The target was a VOC family protein from Bacillaceae, with this sequence: MVLQRLSLVTIGCYDLPLLRKFYNNLGWEETDHGYVDYAIFKTAGVLLSLYSVEKLARDTGLEIMKPNTFFKGVTFSINVDKPIQVDETIEVVRGLGGNIIIEPNEPTGSFRSSTFADPENNIWEVAYNPDSTFDERGAMLTI

The starting binder was a three-helix miniprotein of 63 residues: NEEDEKIFREYQTKLEILTYYEDKGLTNSPEYKEVYSEAVELLKTKKGNKAVKRRIKEQRERR

The two are predicted to dock like this:
Amino acid sequence: MVLQRLSLVTIGCYDLPLLRKFYNNLGWEETDHGYVDYAIFKTAGVLLSLYSVEKLARDTGLEIMKPNTFFKGVTFSINVDKPIQVDETIEVVRGLGGNIIIEPNEPTGSFRSSTFADPENNIWEVAYNPDSTFDERGAMLTI
Amino acid sequence: NEEDEKIFREYQTKLEILTYYEDKGLTNSPEYKEVYSEAVELLKTKKGNKAVKRRIKEQRERR
């Protein structure tokens, strides 16, 4: 049996200072365990780290792709408690010069979602689902 | 500064109204939709964006 845990996700960065600044400007706090070339953010139950894509690939023995605008095959999600929090998130990202891929949908009290990209085209969905529940940390318990 | 505080309170009041309608299941009402649109328009202003950043900071400081 393999433990059913996702403890940490690492984003490989081409320009780590740039991405680090972006996530700091979202208002996210780094933990004390980062250093000049390794940033760690505490999220609700999963750590998100930023690391040089070249160094990360070296640990795997795989080649990296050159910087590009193609979809990388992974999305992340920030699921929120209220519909307006989708709008709040997107306007923060827009004010930072972030790339809004899909604007917030219909402004009703039902589902609301939007999509943005960080400076290196890592894709984030921001979503409100009225049926979702969360624990005290904000970790999603139900869809 | 008094203007920033006024805008912050205005935004918070709109959020309270939205929450009231959401808790009652009245999100299809014209009043909900109007207040929602007003809140979004406020968010798109420089002063409204400042209010959101203040909210995020205050929530972080509670932790």

The site centred on a target helix carrying Pro83, Ile84, Asp87, Glu88 and Glu91, a mix of hydrophobic and acidic side chains. Nearby lay the target's Lys82 and Arg112, and its loops around Gly27 and Gly109. Every structure and outcome here came from computer prediction, with nothing measured at the bench. Each design was made from the best one so far, which I will call the template.

We begin in the binder's third helix, where arginine in place of Asn49 probably left it binding more tightly, going by the prediction. The asparagine had made a hydrogen bond to the backbone of the target's Glu91. Arginine gave that up and lay against both Glu91 and Val92. Its longer chain may have covered more surface while bringing positive charge to an acidic helix. This design became the template.

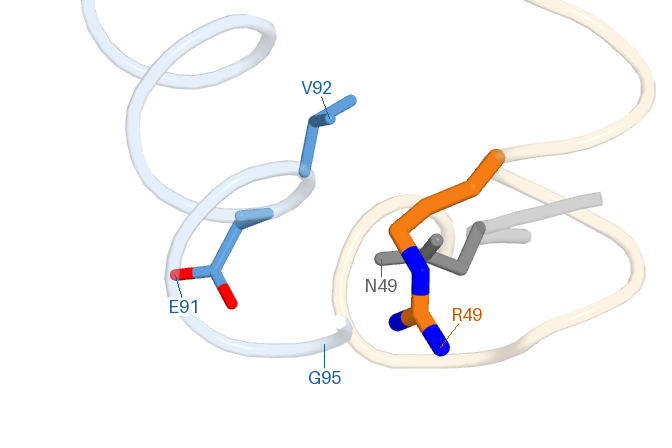
Arginine in place of binder Asn49, near the target's Glu91, Val92 and Gly95, with the old side chain gray, the new one orange and the target's residues blue. These views use one predicted model apiece and draw its polar contacts as dashes; some don't hold up in repeat predictions, and the text doesn't count them.

When the binder took glutamate in place of Tyr32, tryptophan in place of Tyr36 and valine in place of Arg49, its complex was predicted to form far less readily. Tyr36 had been a hub, packing into the site and hydrogen bonding to the target's Asp87, Arg112 and the backbone of Pro83 and Ile84. Tryptophan, which has no hydroxyl, kept some of the packing and none of those bonds. Glu32 lost the tyrosine's faint contacts, while Val49 touched the same residues as the arginine had. I would suspect position 36, though the three changes were not separated.

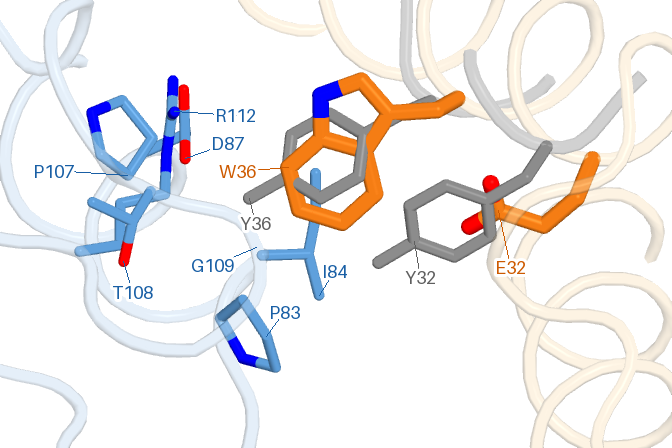
Tryptophan in place of binder Tyr36 and glutamate in place of Tyr32, with target residues including Pro83, Ile84, Asp87 and Arg112.

Versus the template, a design with serine in place of Leu43 was predicted to bind far worse. From the second helix, the leucine had rested against the target's Ile84, Asp87, Glu88 and Glu91. Serine only grazed Glu91, and the binder's Arg49 lost its packing too. Even acidic side chains have carbon stems that a leucine can cover, and a small polar residue presumably left that surface bare.

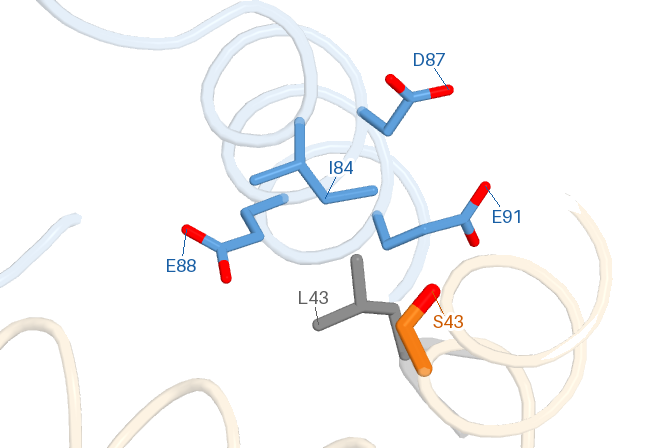
Serine in place of binder Leu43, facing the target's Ile84, Asp87, Glu88 and Glu91.

With serine in place of Lys44, phenylalanine in place of Arg55 and lysine in place of Arg60, the computed affinity was much lower than the template's. Arg55 had formed a salt bridge with the target's Glu88, and Arg60 had formed one with Glu29 while hydrogen bonding to the backbone of Gly27. Neither replacement held a steady contact, even though lysine kept the charge. Ser44 also fell almost out of reach of the target's Glu91. Links to the acidic surface weakened together, so no single change could be blamed.

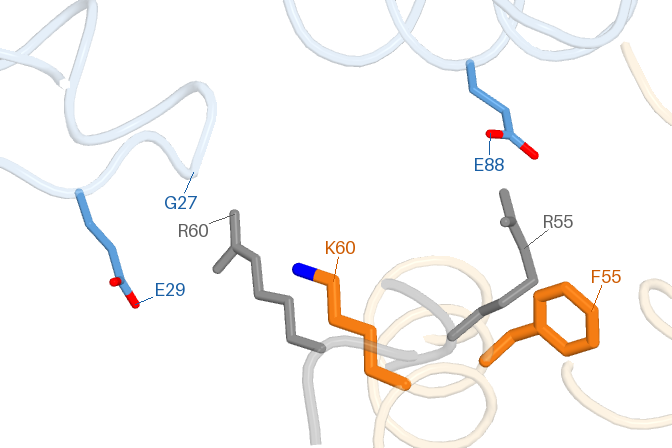
Lysine in place of binder Arg60 and phenylalanine in place of Arg55, with the target's Gly27, Glu29 and Glu88.

Glutamine in place of Leu15, together with phenylalanine in place of both Glu22 and Leu43, left the binder with a much weaker predicted hold. Gln15 traded packing on the target's Ile84 for a hydrogen bond to Glu88. Phe22 packed against the target's Lys82, Pro83 and Tyr128 but gave up a salt bridge to Lys82, and Phe43 no longer touched Asp87. The whole binder shifted, and its Tyr36 stopped packing on the target's Arg112. Perhaps the rings were too bulky for the original fit.

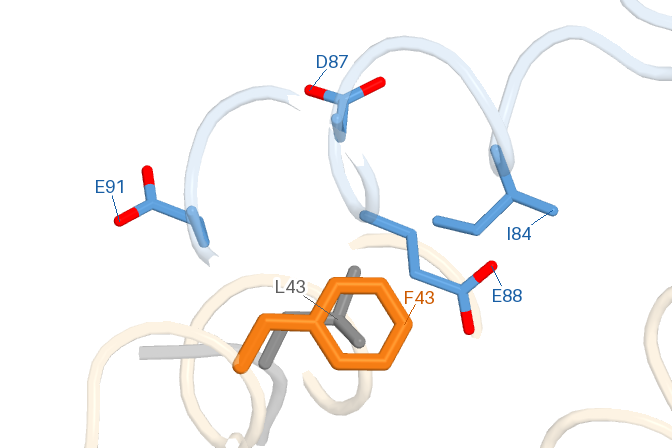
Phenylalanine in place of binder Leu43, with the target's Ile84, Asp87, Glu88 and Glu91.

Given tyrosine in place of Lys14, aspartate in place of Thr19 and phenylalanine in place of Gly48, the binder was expected to form its complex more readily. In the first helix, Thr19 had only brushed the target's Lys82, whereas aspartate made a salt bridge to it, taking over from the binder's Glu22. Positions 14 and 48 had no steady target contact before or after.

The third helix also settled differently. Its Arg49 exchanged packing for a salt bridge with the target's Glu91, albeit close to the positive Arg94, and its Lys53 gained a hydrogen bond to the backbone of Gly95. The new charge pair at Asp19 was an appealing explanation, but replacing a flexible glycine might also have steadied the helix. All three changes went forward together as the new template.

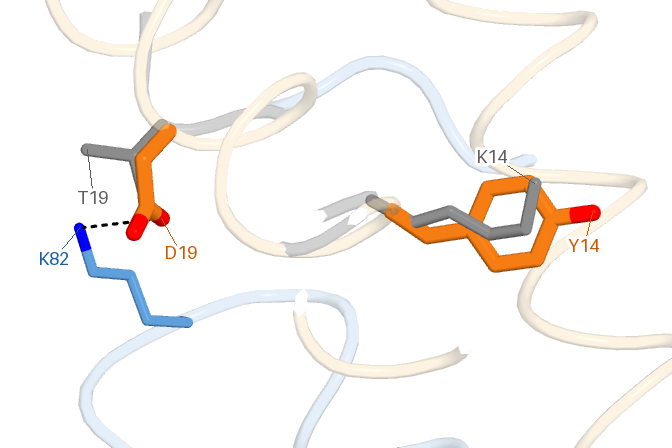
Aspartate in place of binder Thr19 and tyrosine in place of Lys14, with the target's Lys82.

Compared with that template, a design with alanine in place of Glu41 was predicted to bind about equally well. Neither side chain made steady contact with the target, so this part of the second helix apparently had no need of the charge. The template kept its glutamate.

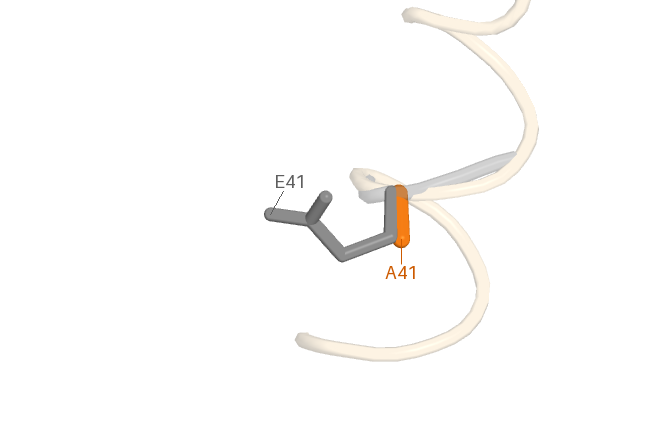
Alanine in place of binder Glu41, with no target residue close enough to be drawn.

With tyrosine in place of Ile56, the modelled affinity seemed lower than the template's. The isoleucine, in the third helix, had packed on the target's Gly27. Tyrosine did so too, and added a hydrogen bond to the backbone of Asn24. However, the binder's Lys53 lost its bond to the target's Gly95, and its Arg60 lost one to Asn25. Making room for the ring may have cost more than the new bond returned.

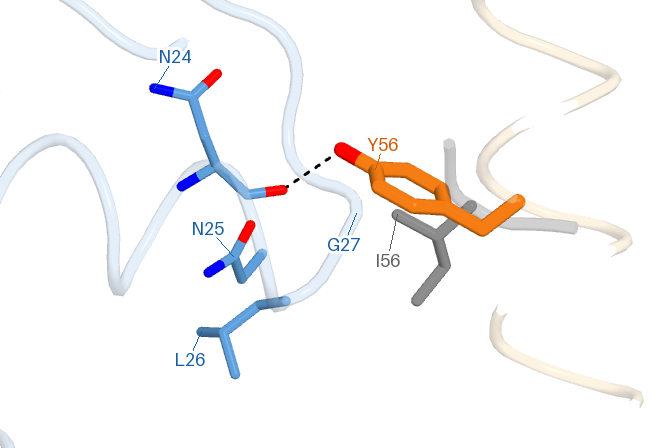
Tyrosine in place of binder Ile56, beside the target's Asn24, Asn25, Leu26 and Gly27.

Tyrosine in place of Lys44, leucine in place of Val52 and histidine in place of Arg63 probably left the binder holding on far less tightly, as the prediction had it. Tyr44 still lay against the target's Glu91, and Leu52 made firmer contact with Val92. But the terminal Arg63 had formed a salt bridge with the target's Glu29, and histidine made no steady contact. The binder's Leu43 also came away from Glu91, and its Ile56 from Gly27. Lost positive charge and a disturbed fit could both have contributed.

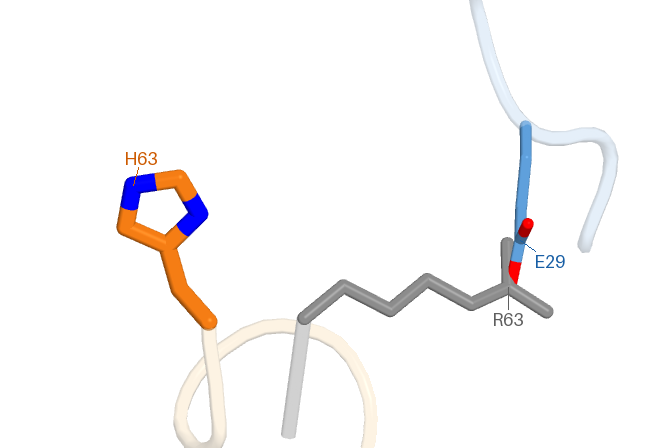
Histidine in place of binder Arg63, with the target's Glu29.

When the binder received alanine in place of Ser37, its complex was predicted to form about as readily as before. Although it sat next to the binder's Tyr36, this position made no steady target contact with either side chain. The serine hydroxyl appeared dispensable, but with no gain the template stayed as it was.

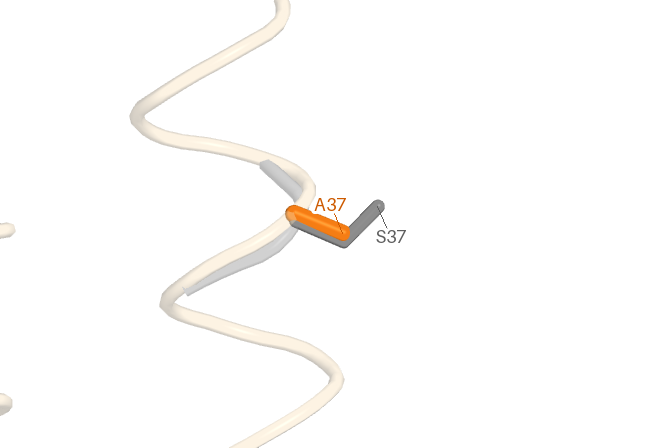
Alanine in place of binder Ser37, with no target residue near enough to show.

Against the template, glutamate in place of Leu26 gave much the same computed binding. This residue sat in the loop between the binder's first two helices, and neither version engaged the target. That likely explained why a swap from hydrophobic to charged mattered so little. It was not kept.

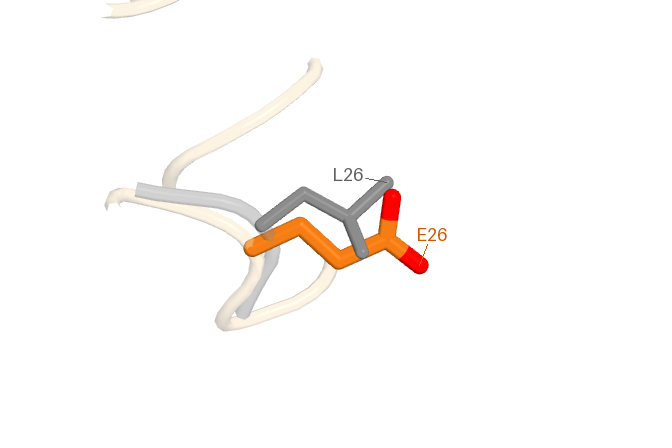
Glutamate in place of binder Leu26, with no target residue in drawing range.

For asparagine in place of Ile56, the predicted affinity came out below the template's. Asparagine still touched the target's Gly27, so the contacts alone did not explain the drop. Taken with the tyrosine result, it suggested that a compact, wholly nonpolar side chain sat best against the exposed backbone of that glycine.

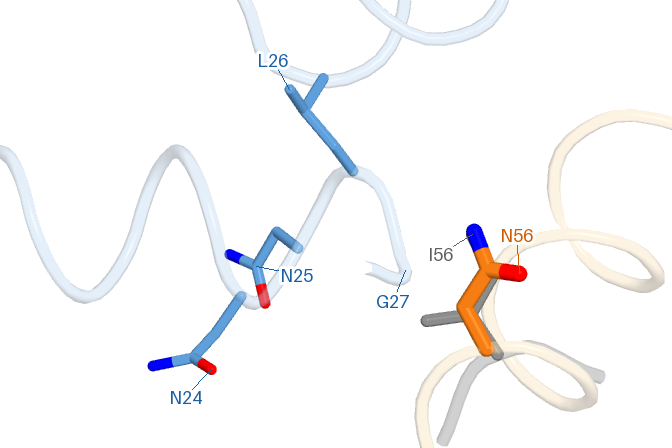
Asparagine in place of binder Ile56, with the target's Asn24, Asn25, Leu26 and Gly27.

Alanine in place of both Thr13 and Val35, with phenylalanine in place of Arg49, left the binder's predicted grip about as tight. Positions 13 and 35 stayed out of steady contact. Phe49 lost the salt bridge to the target's Glu91 but removed the like charge near Arg94, and it packed on Val92, Gly95 and Leu96. The binder's Lys44 took up the bridge to Glu91, while its Lys53 and Arg60 lost their bonds to Gly95 and Asn25. Gains and losses seemingly cancelled, and the template was retained.

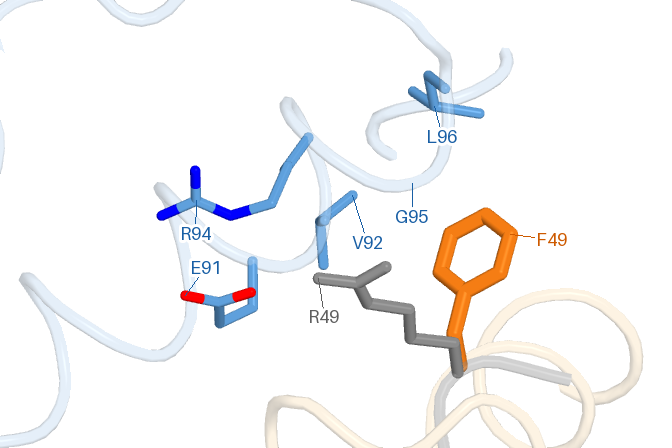
Phenylalanine in place of binder Arg49, among the target's Glu91, Val92, Arg94, Gly95 and Leu96.

With serine in place of Lys53, the complex was expected to form just about as readily. The lysine had packed on the target's Gly95 and hydrogen bonded to its backbone, and serine did neither. An exposed bond from a flexible side chain may be worth little when water can substitute for it. The lysine stayed.

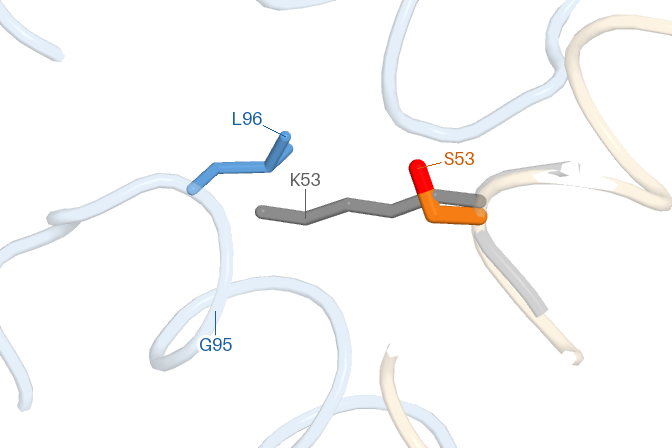
Serine in place of binder Lys53, near the target's Gly95 and Leu96.

Versus the template, a design with asparagine in place of Thr27, valine in place of Tyr36 and arginine in place of Leu43 was predicted to bind far worse. The binder could not be placed reliably on the target, so there were no new contacts to interpret. Thr27 had only skimmed the target's Thr108 and Gly109, but Tyr36 and Leu43 had formed the heart of the interface. Losing both at once was the likeliest cause.

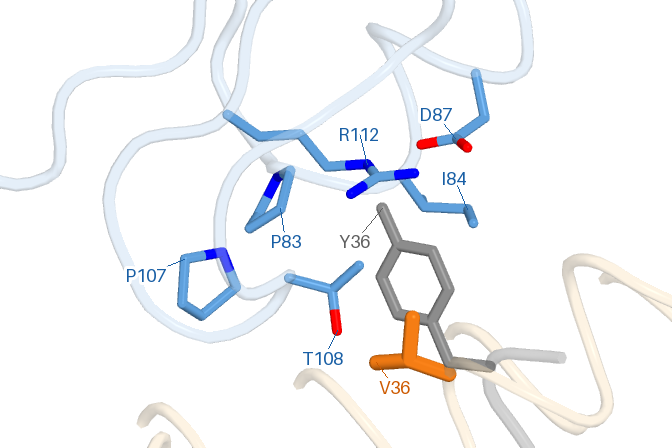
Valine in place of binder Tyr36, with target residues including Pro83, Ile84, Asp87 and Arg112.

With tyrosine in place of Thr27, the computed affinity seemed level with the template's. The ring reached from the binder's loop to pack on the target's Gly109 and Ser110, where threonine had scarcely made contact. Extra packing at this rim apparently added little, and the change was set aside.

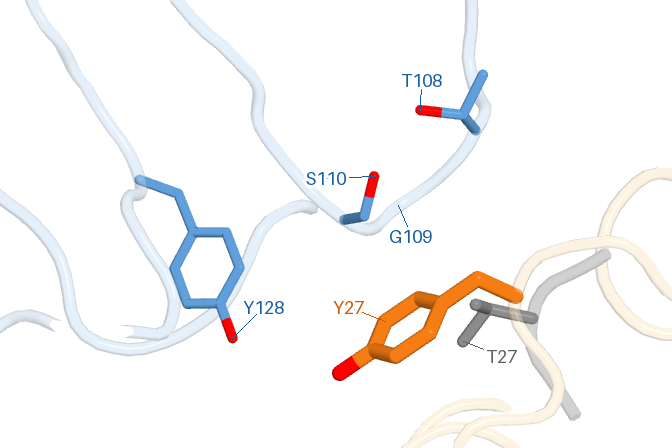
Tyrosine in place of binder Thr27, with the target's Thr108, Gly109, Ser110 and Tyr128.

Leucine in place of Ala39, arginine in place of Lys44 and glutamine in place of Arg49 left the binder attached far less tightly, by prediction. Leu39 pressed on the target's Ile84, which the alanine had only grazed, and the binder's Leu15 lost its own contact there. Arg44 took over both the salt bridge to the target's Glu91 and the closeness to Arg94, while Gln49 hardly reached Glu91. Farther off, the binder's Arg60 lost its bond to Asn25 and its Arg63 stopped packing on Glu29. Crowding near Ile84 was one possible cause, but no design tested it alone.

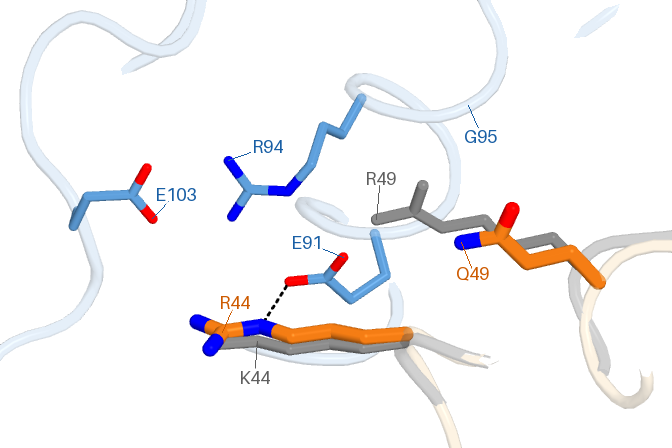
Arginine in place of binder Lys44 and glutamine in place of Arg49, with the target's Glu91, Arg94, Gly95 and Glu103.

The best design overall was therefore the template carrying Tyr14, Asp19, Phe48 and Arg49. It was predicted to bind far better than the starting binder, with a confidently modelled interface.

Its sequence was: NEEDEKIFREYQTYLEILDYYEDKGLTNSPEYKEVYSEAVELLKTKKFRKAVKRRIKEQRERR

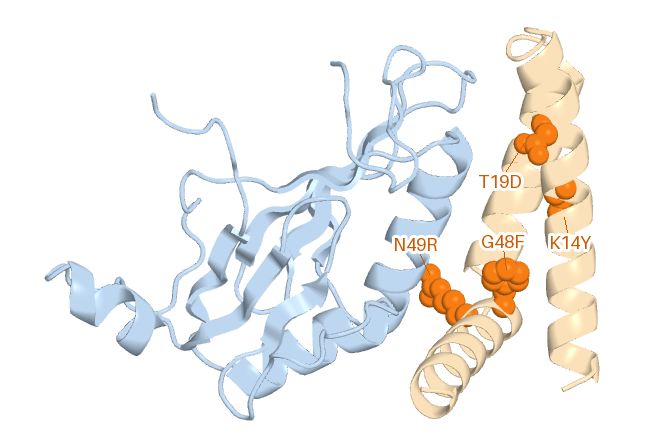
The whole final complex, with the target pale blue, the binder pale orange and the side chains that differ from the start as orange spheres.

So what did this target want? The predictions favored a core of binder Tyr36, with a ring for packing and a hydroxyl for hydrogen bonds near the target's Asp87 and Arg112, and Leu43, a medium-sized hydrophobic side chain lying across the target's helix. Around that core, the binder's Tyr11 bonded to Glu88, its Leu15 covered Ile84, and its Ile56 suited Gly27 better than a larger or more polar residue.

At the edges, the favored design offered Asp19 to the target's Lys82, and Lys44, Arg49, Arg60 and Arg63 to the surfaces around Glu91 and Glu29, although most of these were tested only in combination. Position 49 seemed to need enough size to reach the target, whether as arginine or phenylalanine, while positions 26, 27, 37, 41 and 53 tolerated the changes tried. The predictions argued against shrinking Leu43, and more tentatively against replacing Tyr36, adding bulk around the target's Ile84, or stripping several positive side chains at once.